# A nanobody against a helical face of a RidA family protein

A tryptophan, flanked by alanine, valine and leucine, marked a hydrophobic patch on the target, a RidA family protein from Pseudomonadota. Lysines and acidic residues bordered this mostly helical site.

Target sequence: HPSPDVKVQTAKVLEKIDGFLEQAGIDKTRLVSAQVWLADIARDFAGMNEVWDAWVPAGHAPARATVEAKLAAPHLLVEIAVVAAQR

Starting nanobody (VHH): QVQLVETGGGLVQPGGSLRLSCTASGFKFKKYDMNWVRQAPGKGLEWLSLIFTIANIPSYADSVKGRFTISRDNAKNTLYLQMNSLQPDDTAVYFCARSNEDSDYPYDLDFAHWGQGTQVTVSS

Predicted structure:
Amino acid sequence: HPSPDVKVQTAKVLEKIDGFLEQAGIDKTRLVSAQVWLADIARDFAGMNEVWDAWVPAGHAPARATVEAKLAAPHLLVEIAVVAAQR
Amino acid sequence: QVQLVETGGGLVQPGGSLRLSCTASGFKFKKYDMNWVRQAPGKGLEWLSLIFTIANIPSYADSVKGRFTISRDNAKNTLYLQMNSLQPDDTAVYFCARSNEDSDYPYDLDFAHWGQGTQVTVSS
């Protein structure tokens, strides 16, 4: 069975964030900030960024900080939290 | 009402290429991640590839990385798998499958919607 993949996990998290924004009646152009936590930043920064950069709308990139942290479970490679401007 | 139909299978010599197609209907194709899975004779299911809705980013199992290319055409509701450098152990029934809406792990193979499969045979 396949090993955890940061690209898969990043894409799934961003799809969930898109869903939450849609429920709130806004889209990702309303994002103001994002925090990214990686279990192993040296290994996974490039893969996470590939997905993130494809997702972020041109001209509306949120301020982002990315750091390494021990995540809630050993199979988790990435967590992402965002803040969006309400209208 | 969800339908997935694979085509493009057949007999090919070792080293050859095939392109598989999966035509989708009954759902908003562009809103779902899509997968290719295969089952070799007497073996279990093997997940091969996923294409995300986010910028059509692909992901591949190590066994096919570099030889297989997943793509999609959202205007035609069609998923593709280009298979190059085929070898006898690539012989299998190939399925497309739609990712479940709540799936955290695409590799669990517990998809609700599958095609019927198309046979690929690699033999001299």
């Amino acid at each position: 069975h396949p090993s955890p993949d940061v690209k898969v996990q990043t894409a799934k998290v961003l799809e969930k964030i898109d869903g939450f924004l849609e429920q709130a009646g806004i889209d990702k152009t309303r994002l103001v900030s994002a925090q990214v936590w990686l279990a192993d930043i040296a290994r996974d920064f490039a893969g996470m960024n590939e997905v993130w950069d494809a997702w972020v709308p041109a001209g509306h990139a949120p301020a982002r900080a990315t750091v390494e942290a021990k995540l809630a479970a050993p199979h988790l490679l990435v967590e992402i939290a965002v803040v969006a401007a309400q209208r | 009402q969800v339908q997935l139909v694979e085509t493009g299978g057949g007999l090919v010599q070792p080293g050859g290429s095939l392109r598989l197609s999966c035509t989708a209907s009954g759902f908003k194709f562009k809103k779902y991640d899509m997968n290719w899975v295969r089952q070799a004779p007497g073996k279990g299911l093997e997940w091969l590839s996923l294409i995300f809705t986010i910028a059509n980013i692909p992901s591949y199992a190590d066994s096919v990385k570099g030889r297989f290319t997943i793509s999609r055409d959202n205007a035609k509701n069609t998923l593709y798998l280009q298979m190059n450098s085929l070898q006898p152990d690539d012989t299998a029934v190939y399925f497309c499958a739609r990712s479940n809406e709540d799936s955290d792990y695409p590799y669990d193979l517990d998809f609700a919607h599958w095609g019927q499969g198309t046979q690929v045979t690699v033999s001299s």

All structures and outcomes here were computed, and none was confirmed by experiment. Numbering is sequential along each chain and follows no antibody scheme.

In the starting binder, the CDR2 loop laid Phe52, Ile54, Ala55 and Ile57 against the helices. Asp33 in CDR1 and Asp104 in CDR3 formed salt bridges with target Lys12 and Lys16, respectively. Each trial altered the current lead, the best binder so far, and was compared with it.

## Trial 1

Changing phenylalanine 52 to proline, isoleucine 54 to tyrosine, tyrosine 105 to phenylalanine and tyrosine 107 to arginine gave a far poorer predicted binder. Phe52 had covered target Val8 and Ala11, Ile54 had reached target Leu14 and Trp55, and Tyr107 had met target Pro2. The variant could not be placed reliably. Proline may have distorted CDR2, but no replacement could be blamed individually.

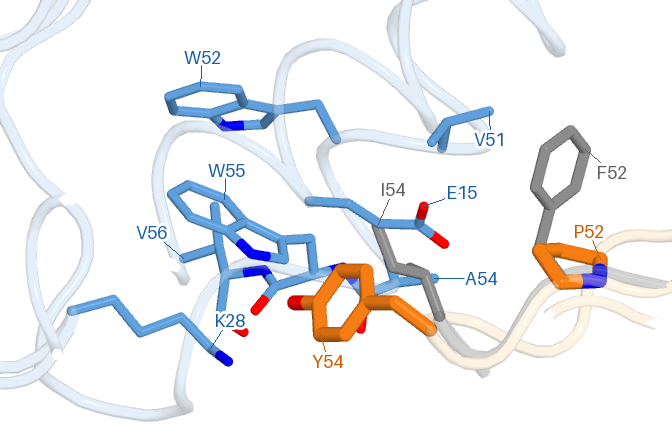
Isoleucine 54 to tyrosine and phenylalanine 52 to proline, overlaid on the earlier pose, with old side chains gray, new ones orange and target residues, including Glu15 and Trp55, blue. These views use one predicted model apiece and draw its polar contacts as dashes; only those that persist from model to model count as bonds in the text.

## Trial 2

With phenylalanine 52 to tryptophan, serine 99 to tryptophan, tyrosine 105 to asparagine and tyrosine 107 to glutamate, the modelled interface deteriorated sharply. No dependable pose emerged. Large indole rings possibly crowded target Val8 and Lys12, while glutamate offered no ring to rest against target Pro2.

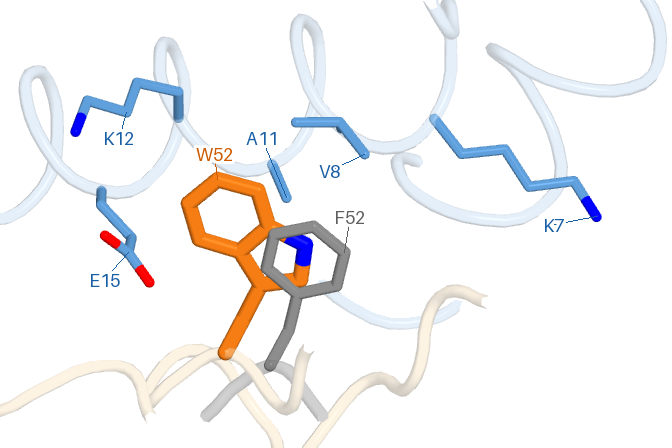
Phenylalanine 52 to tryptophan, beside target Val8, Ala11 and Lys12.

## Trial 3

Aspartate 33 to lysine, isoleucine 54 to phenylalanine and alanine 55 to tyrosine were together predicted to destabilize the complex. The new contacts were uncertain. Reversing the charge that had paired with target Lys12 plausibly introduced repulsion, although added bulk in CDR2 could also have mattered.

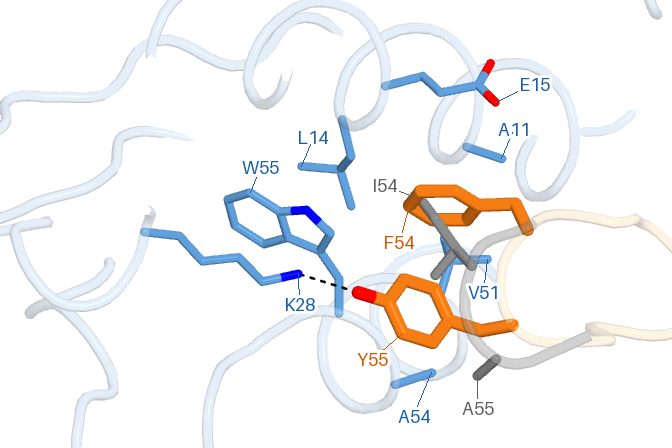
Isoleucine 54 to phenylalanine and alanine 55 to tyrosine, near target Leu14, Ala54 and Trp55.

## Trial 4

After lysine 28 to threonine, alanine 55 to leucine and tyrosine 105 to aspartate, the modelled interface improved greatly, and this variant became the current lead. Ala55 had rested on target Ala54 alone, whereas the longer leucine also reached target Glu50. Asp105 grazed target Lys12, perhaps adding some attraction, and Thr28 had no consistent partner.

The binder also shifted, bringing Ile57 against target Lys7 while losing the Asp33 salt bridge and the hydrogen bond from Thr53 to target Glu15. Fuller hydrophobic coverage was a reasonable explanation, though leucine's share was not isolated.

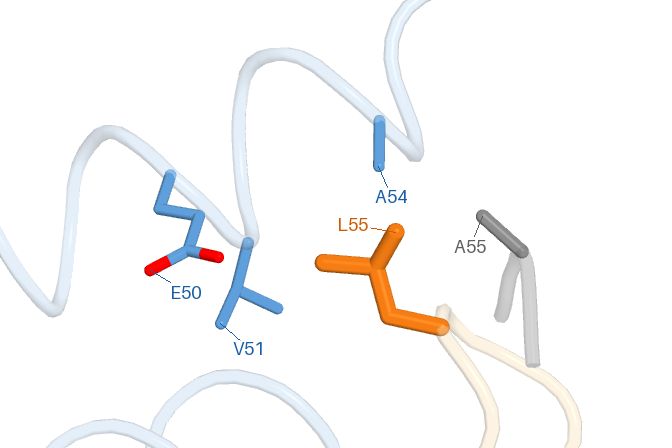
Alanine 55 to leucine, with target Glu50, Val51 and Ala54.

## Trial 5

Phenylalanine 52 to leucine, threonine 53 to alanine, asparagine 56 to glycine and isoleucine 57 to valine made a better predicted binder, and all were carried forward. Leu52 kept target Val8 and Lys12 but released Ala11 and Glu15. Val57 left target Val51 for Val8 and Ala11 while retaining Lys7. Ala53 and Gly56 made little or no contact.

The Asp33 salt bridge returned, and Ile54 regained target Leu14 and Glu15. A slimmer CDR2 may have settled more comfortably against the helix.

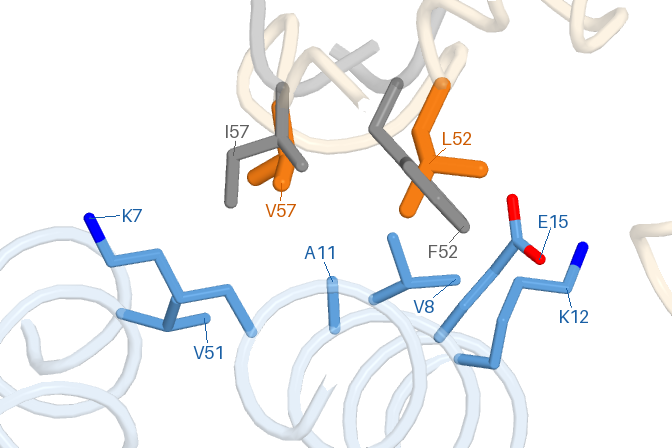
Phenylalanine 52 to leucine and isoleucine 57 to valine, with target Lys7, Val8, Ala11 and Lys12.

## Trial 6

Leucine 52 to valine, made alone, was predicted to destabilize the complex. Valine still touched target Val8 but no longer reached Lys12, and new packing of binder Leu50 on Val8 did not compensate. Lysine's hydrocarbon stem is a useful packing surface, and valine was probably too short to exploit it.

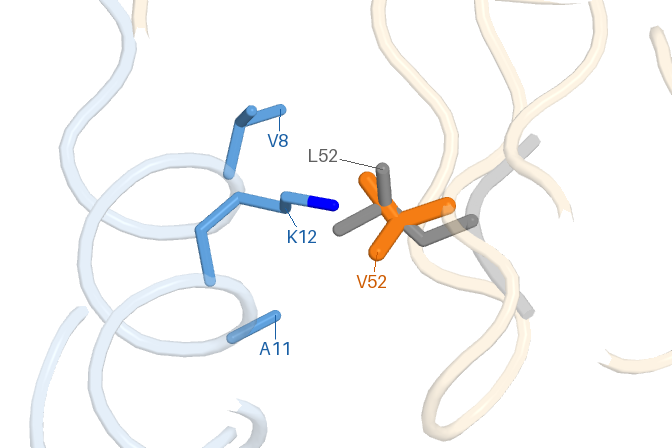
Leucine 52 to valine, facing target Val8, Ala11 and Lys12.

## Trial 7

The single replacement of leucine 55 to methionine produced a poorer predicted binder. Both side chains lay against target Ala54 and Trp55, so the contacts did not explain the difference. Leucine's branched, less flexible shape may have suited the patch better.

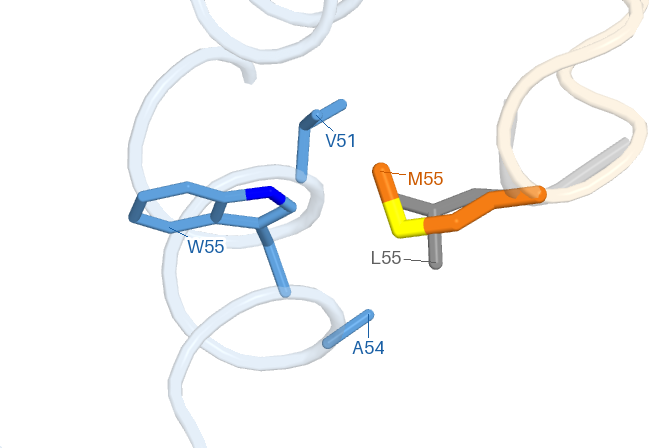
Leucine 55 to methionine, beside target Val51, Ala54 and Trp55.

## Trial 8

With leucine 55 to glycine, glutamate 101 to proline and proline 106 to valine, the modelled interface deteriorated. Glycine, lacking a side chain, lost target Trp55 and only skimmed Ala54. In CDR3, Val106 gave up proline's contact with target Val8, and Pro101 scarcely met target Lys12. The binder moved and the Asp33 salt bridge broke, suggesting that the lost packing had helped to position it.

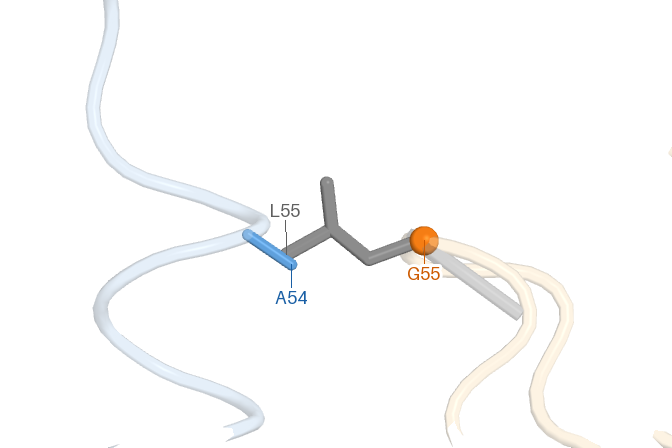
Leucine 55 to glycine near target Ala54, with the old binder overlaid on the new pose.

## Trial 9

Phenylalanine 111 to glycine was predicted to stabilize the complex and joined the current lead. Neither residue at this CDR3 position consistently touched the target, and the only contact change was that Pro106 left target Val8. The contacts therefore offered no explanation, although an indirect effect on loop shape was possible.

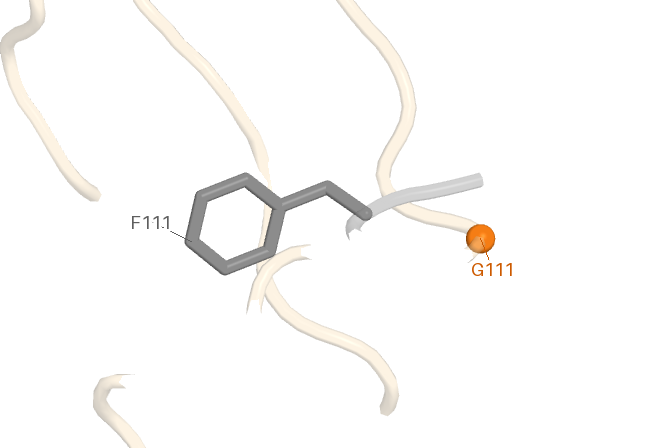
Phenylalanine 111 to glycine, with no target residue near enough to show.

## Trial 10

Isoleucine 54 to lysine, leucine 55 to tryptophan, proline 58 to tyrosine and serine 59 to leucine yielded a much poorer predicted binder. The new tryptophan spread onto target Ala11, Leu14 and Glu15, formerly covered by Ile54, while Lys54 found no lasting partner. Leu59 met target Asp5, but Leu52 lost target Val8 and Lys12. The large ring may have displaced its neighbours, and a charged side chain probably suited the hydrophobic patch poorly.

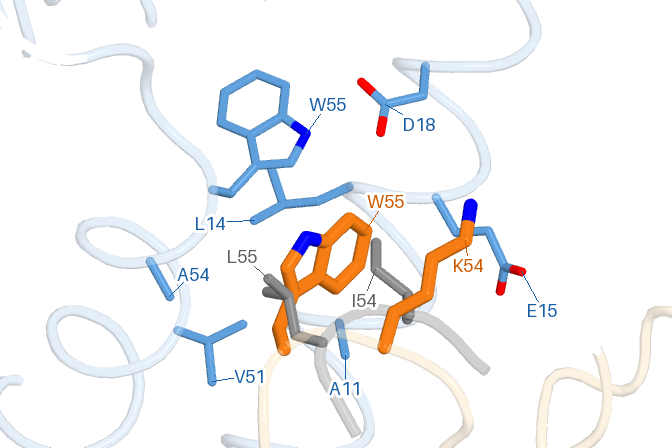
Leucine 55 to tryptophan and isoleucine 54 to lysine, with target Ala11, Leu14, Glu15 and Trp55.

## Trial 11

Following leucine 55 to isoleucine, valine 57 to aspartate, serine 59 to histidine and tyrosine 107 to phenylalanine, the modelled interface deteriorated greatly. Asp57 traded valine's packing for a salt bridge with target Lys7, but lay near the like charge of target Glu50. In the shifted pose, Ile55 moved to target Glu50 and Val51, and Asp33 lost its salt bridge. Phe107 kept target Pro2 and Val8 and added Pro4, so the cost more likely arose in CDR2.

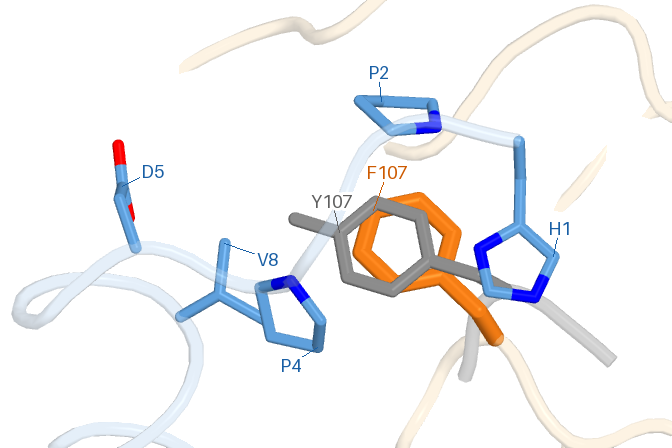
Tyrosine 107 to phenylalanine, near target Pro2, Pro4 and Val8.

## Trial 12

Aspartate 33 to leucine, leucine 55 to threonine, serine 59 to leucine and serine 103 to glycine were predicted to destabilize the complex severely. The binder's placement was uncertain. Leucine could not pair with the charge of target Lys12, and threonine offered target Trp55 less nonpolar surface, so either might have contributed.

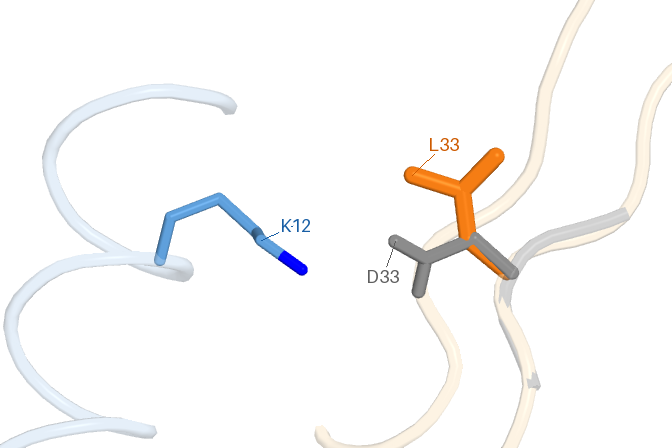
Aspartate 33 to leucine beside target Lys12, with the variant overlaid on the earlier pose.

## Trial 13

Changing serine 103 to arginine, proline 106 to leucine and tyrosine 107 to asparagine left a far poorer predicted binder. Arg103 found no regular partner, while Leu106 kept target Lys12 and added Val8. Asn107 lost tyrosine's packing on target Pro2 and Val8, and the binder's framework Trp47 also left Pro2. Aromatic rings stack well against proline, making that loss a plausible cause.

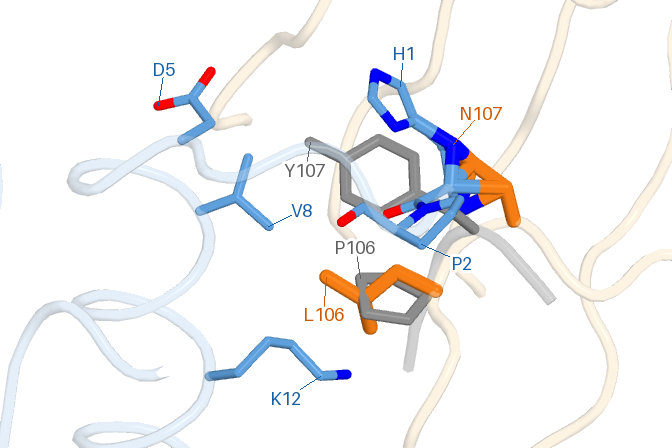
Proline 106 to leucine and tyrosine 107 to asparagine, with target Pro2, Val8 and Lys12.

## Trial 14

With alanine 53 to threonine, isoleucine 54 to valine, glutamate 101 to proline and aspartate 108 to serine, the modelled interface deteriorated sharply. Thr53 restored a hydrogen bond to target Glu15, but the shorter Val54 no longer reached target Leu14. Pro101 and Ser108 made no sustained contact, and Asp104 lost its salt bridge with target Lys16. Reduced packing, a stiffer CDR3 and the broken charge pair were all possible causes.

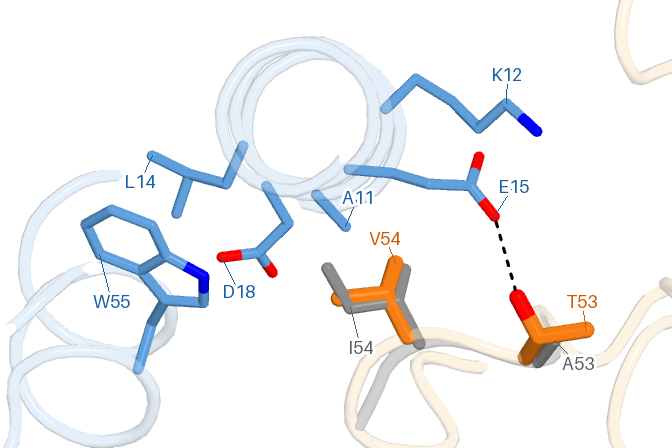
Isoleucine 54 to valine and alanine 53 to threonine, near target Ala11, Leu14 and Glu15.

## Trial 15

Leucine 55 to glycine, aspartate 102 to leucine, serine 103 to aspartate and glycine 111 to lysine gave a much poorer predicted binder. Gly55 again merely brushed target Ala54, and the new CDR3 residues made little or no contact. As the binder shifted, Ile54 left target Glu15 and met Trp55, while Leu52 left target Lys12. This echo of trial 8 suggested that Leu55 helped hold CDR2 in register.

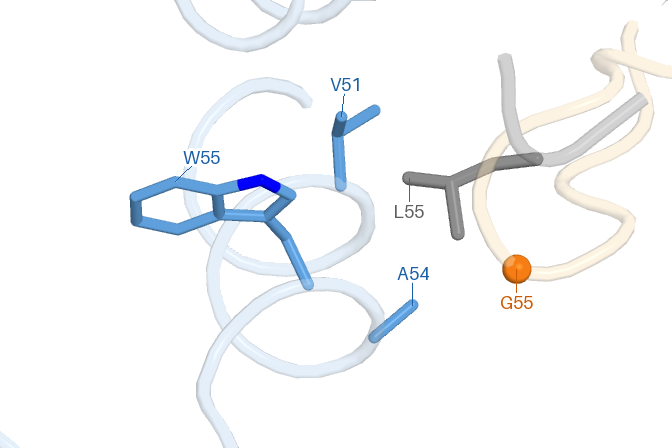
Leucine 55 to glycine, with target Val51, Ala54 and Trp55.

## Trial 16

Aspartate 108 to serine alone left the modelled interface essentially unchanged and was not retained. Neither side chain engaged the target consistently. Pro106 regained target Val8, and the salt bridge from Asp104 to target Lys16 disappeared again. That bridge thus seemed dispensable, and the decline in trial 14 more probably involved the other replacements.

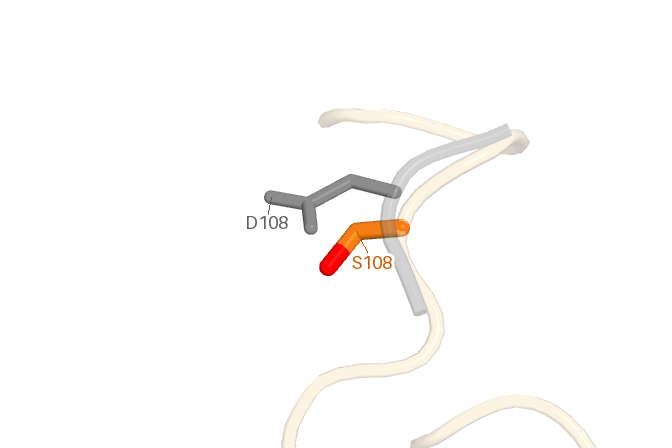
Aspartate 108 to serine, with no target residue close enough to appear.

## What the target wanted from a binder

The best design came from trial 9 and included the replacements of trials 4 and 5: QVQLVETGGGLVQPGGSLRLSCTASGFTFKKYDMNWVRQAPGKGLEWLSLILAILGVPSYADSVKGRFTISRDNAKNTLYLQMNSLQPDDTAVYFCARSNEDSDDPYDLDGAHWGQGTQVTVSS

It was a far better predicted binder than the starting nanobody, with a confidently modelled interface.

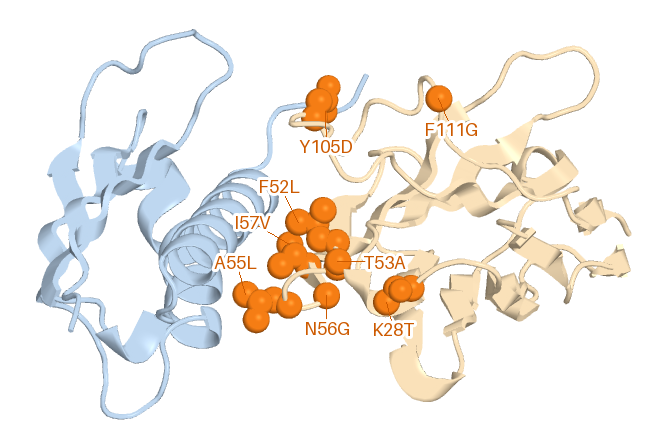
The final complex, with the target pale blue, the binder pale orange and side chains that differ from the start as orange spheres.

The predictions favored medium-sized, branched hydrophobic side chains across CDR2: Leu52 on target Val8 and Lys12, Ile54 on target Ala11, Leu14 and Glu15, Leu55 on target Ala54 and Trp55, and Val57 on target Lys7, Val8 and Ala11. Single replacements supported leucine over valine at 52, leucine over methionine at 55 and, away from the contacts, glycine over phenylalanine at 111. The other preferences were inferred from combined changes.

Around this core, the predictions favored an acidic residue at binder position 33 for target Lys12, and aromatic rings at 47 and 107 against target Pro2. They disfavored combinations that put bulky rings or charges into the CDR2 core, stripped the side chain from position 55, or removed the ring at 107. A new hydrogen bond or salt bridge did not rescue variants that gave up hydrophobic packing on the helices.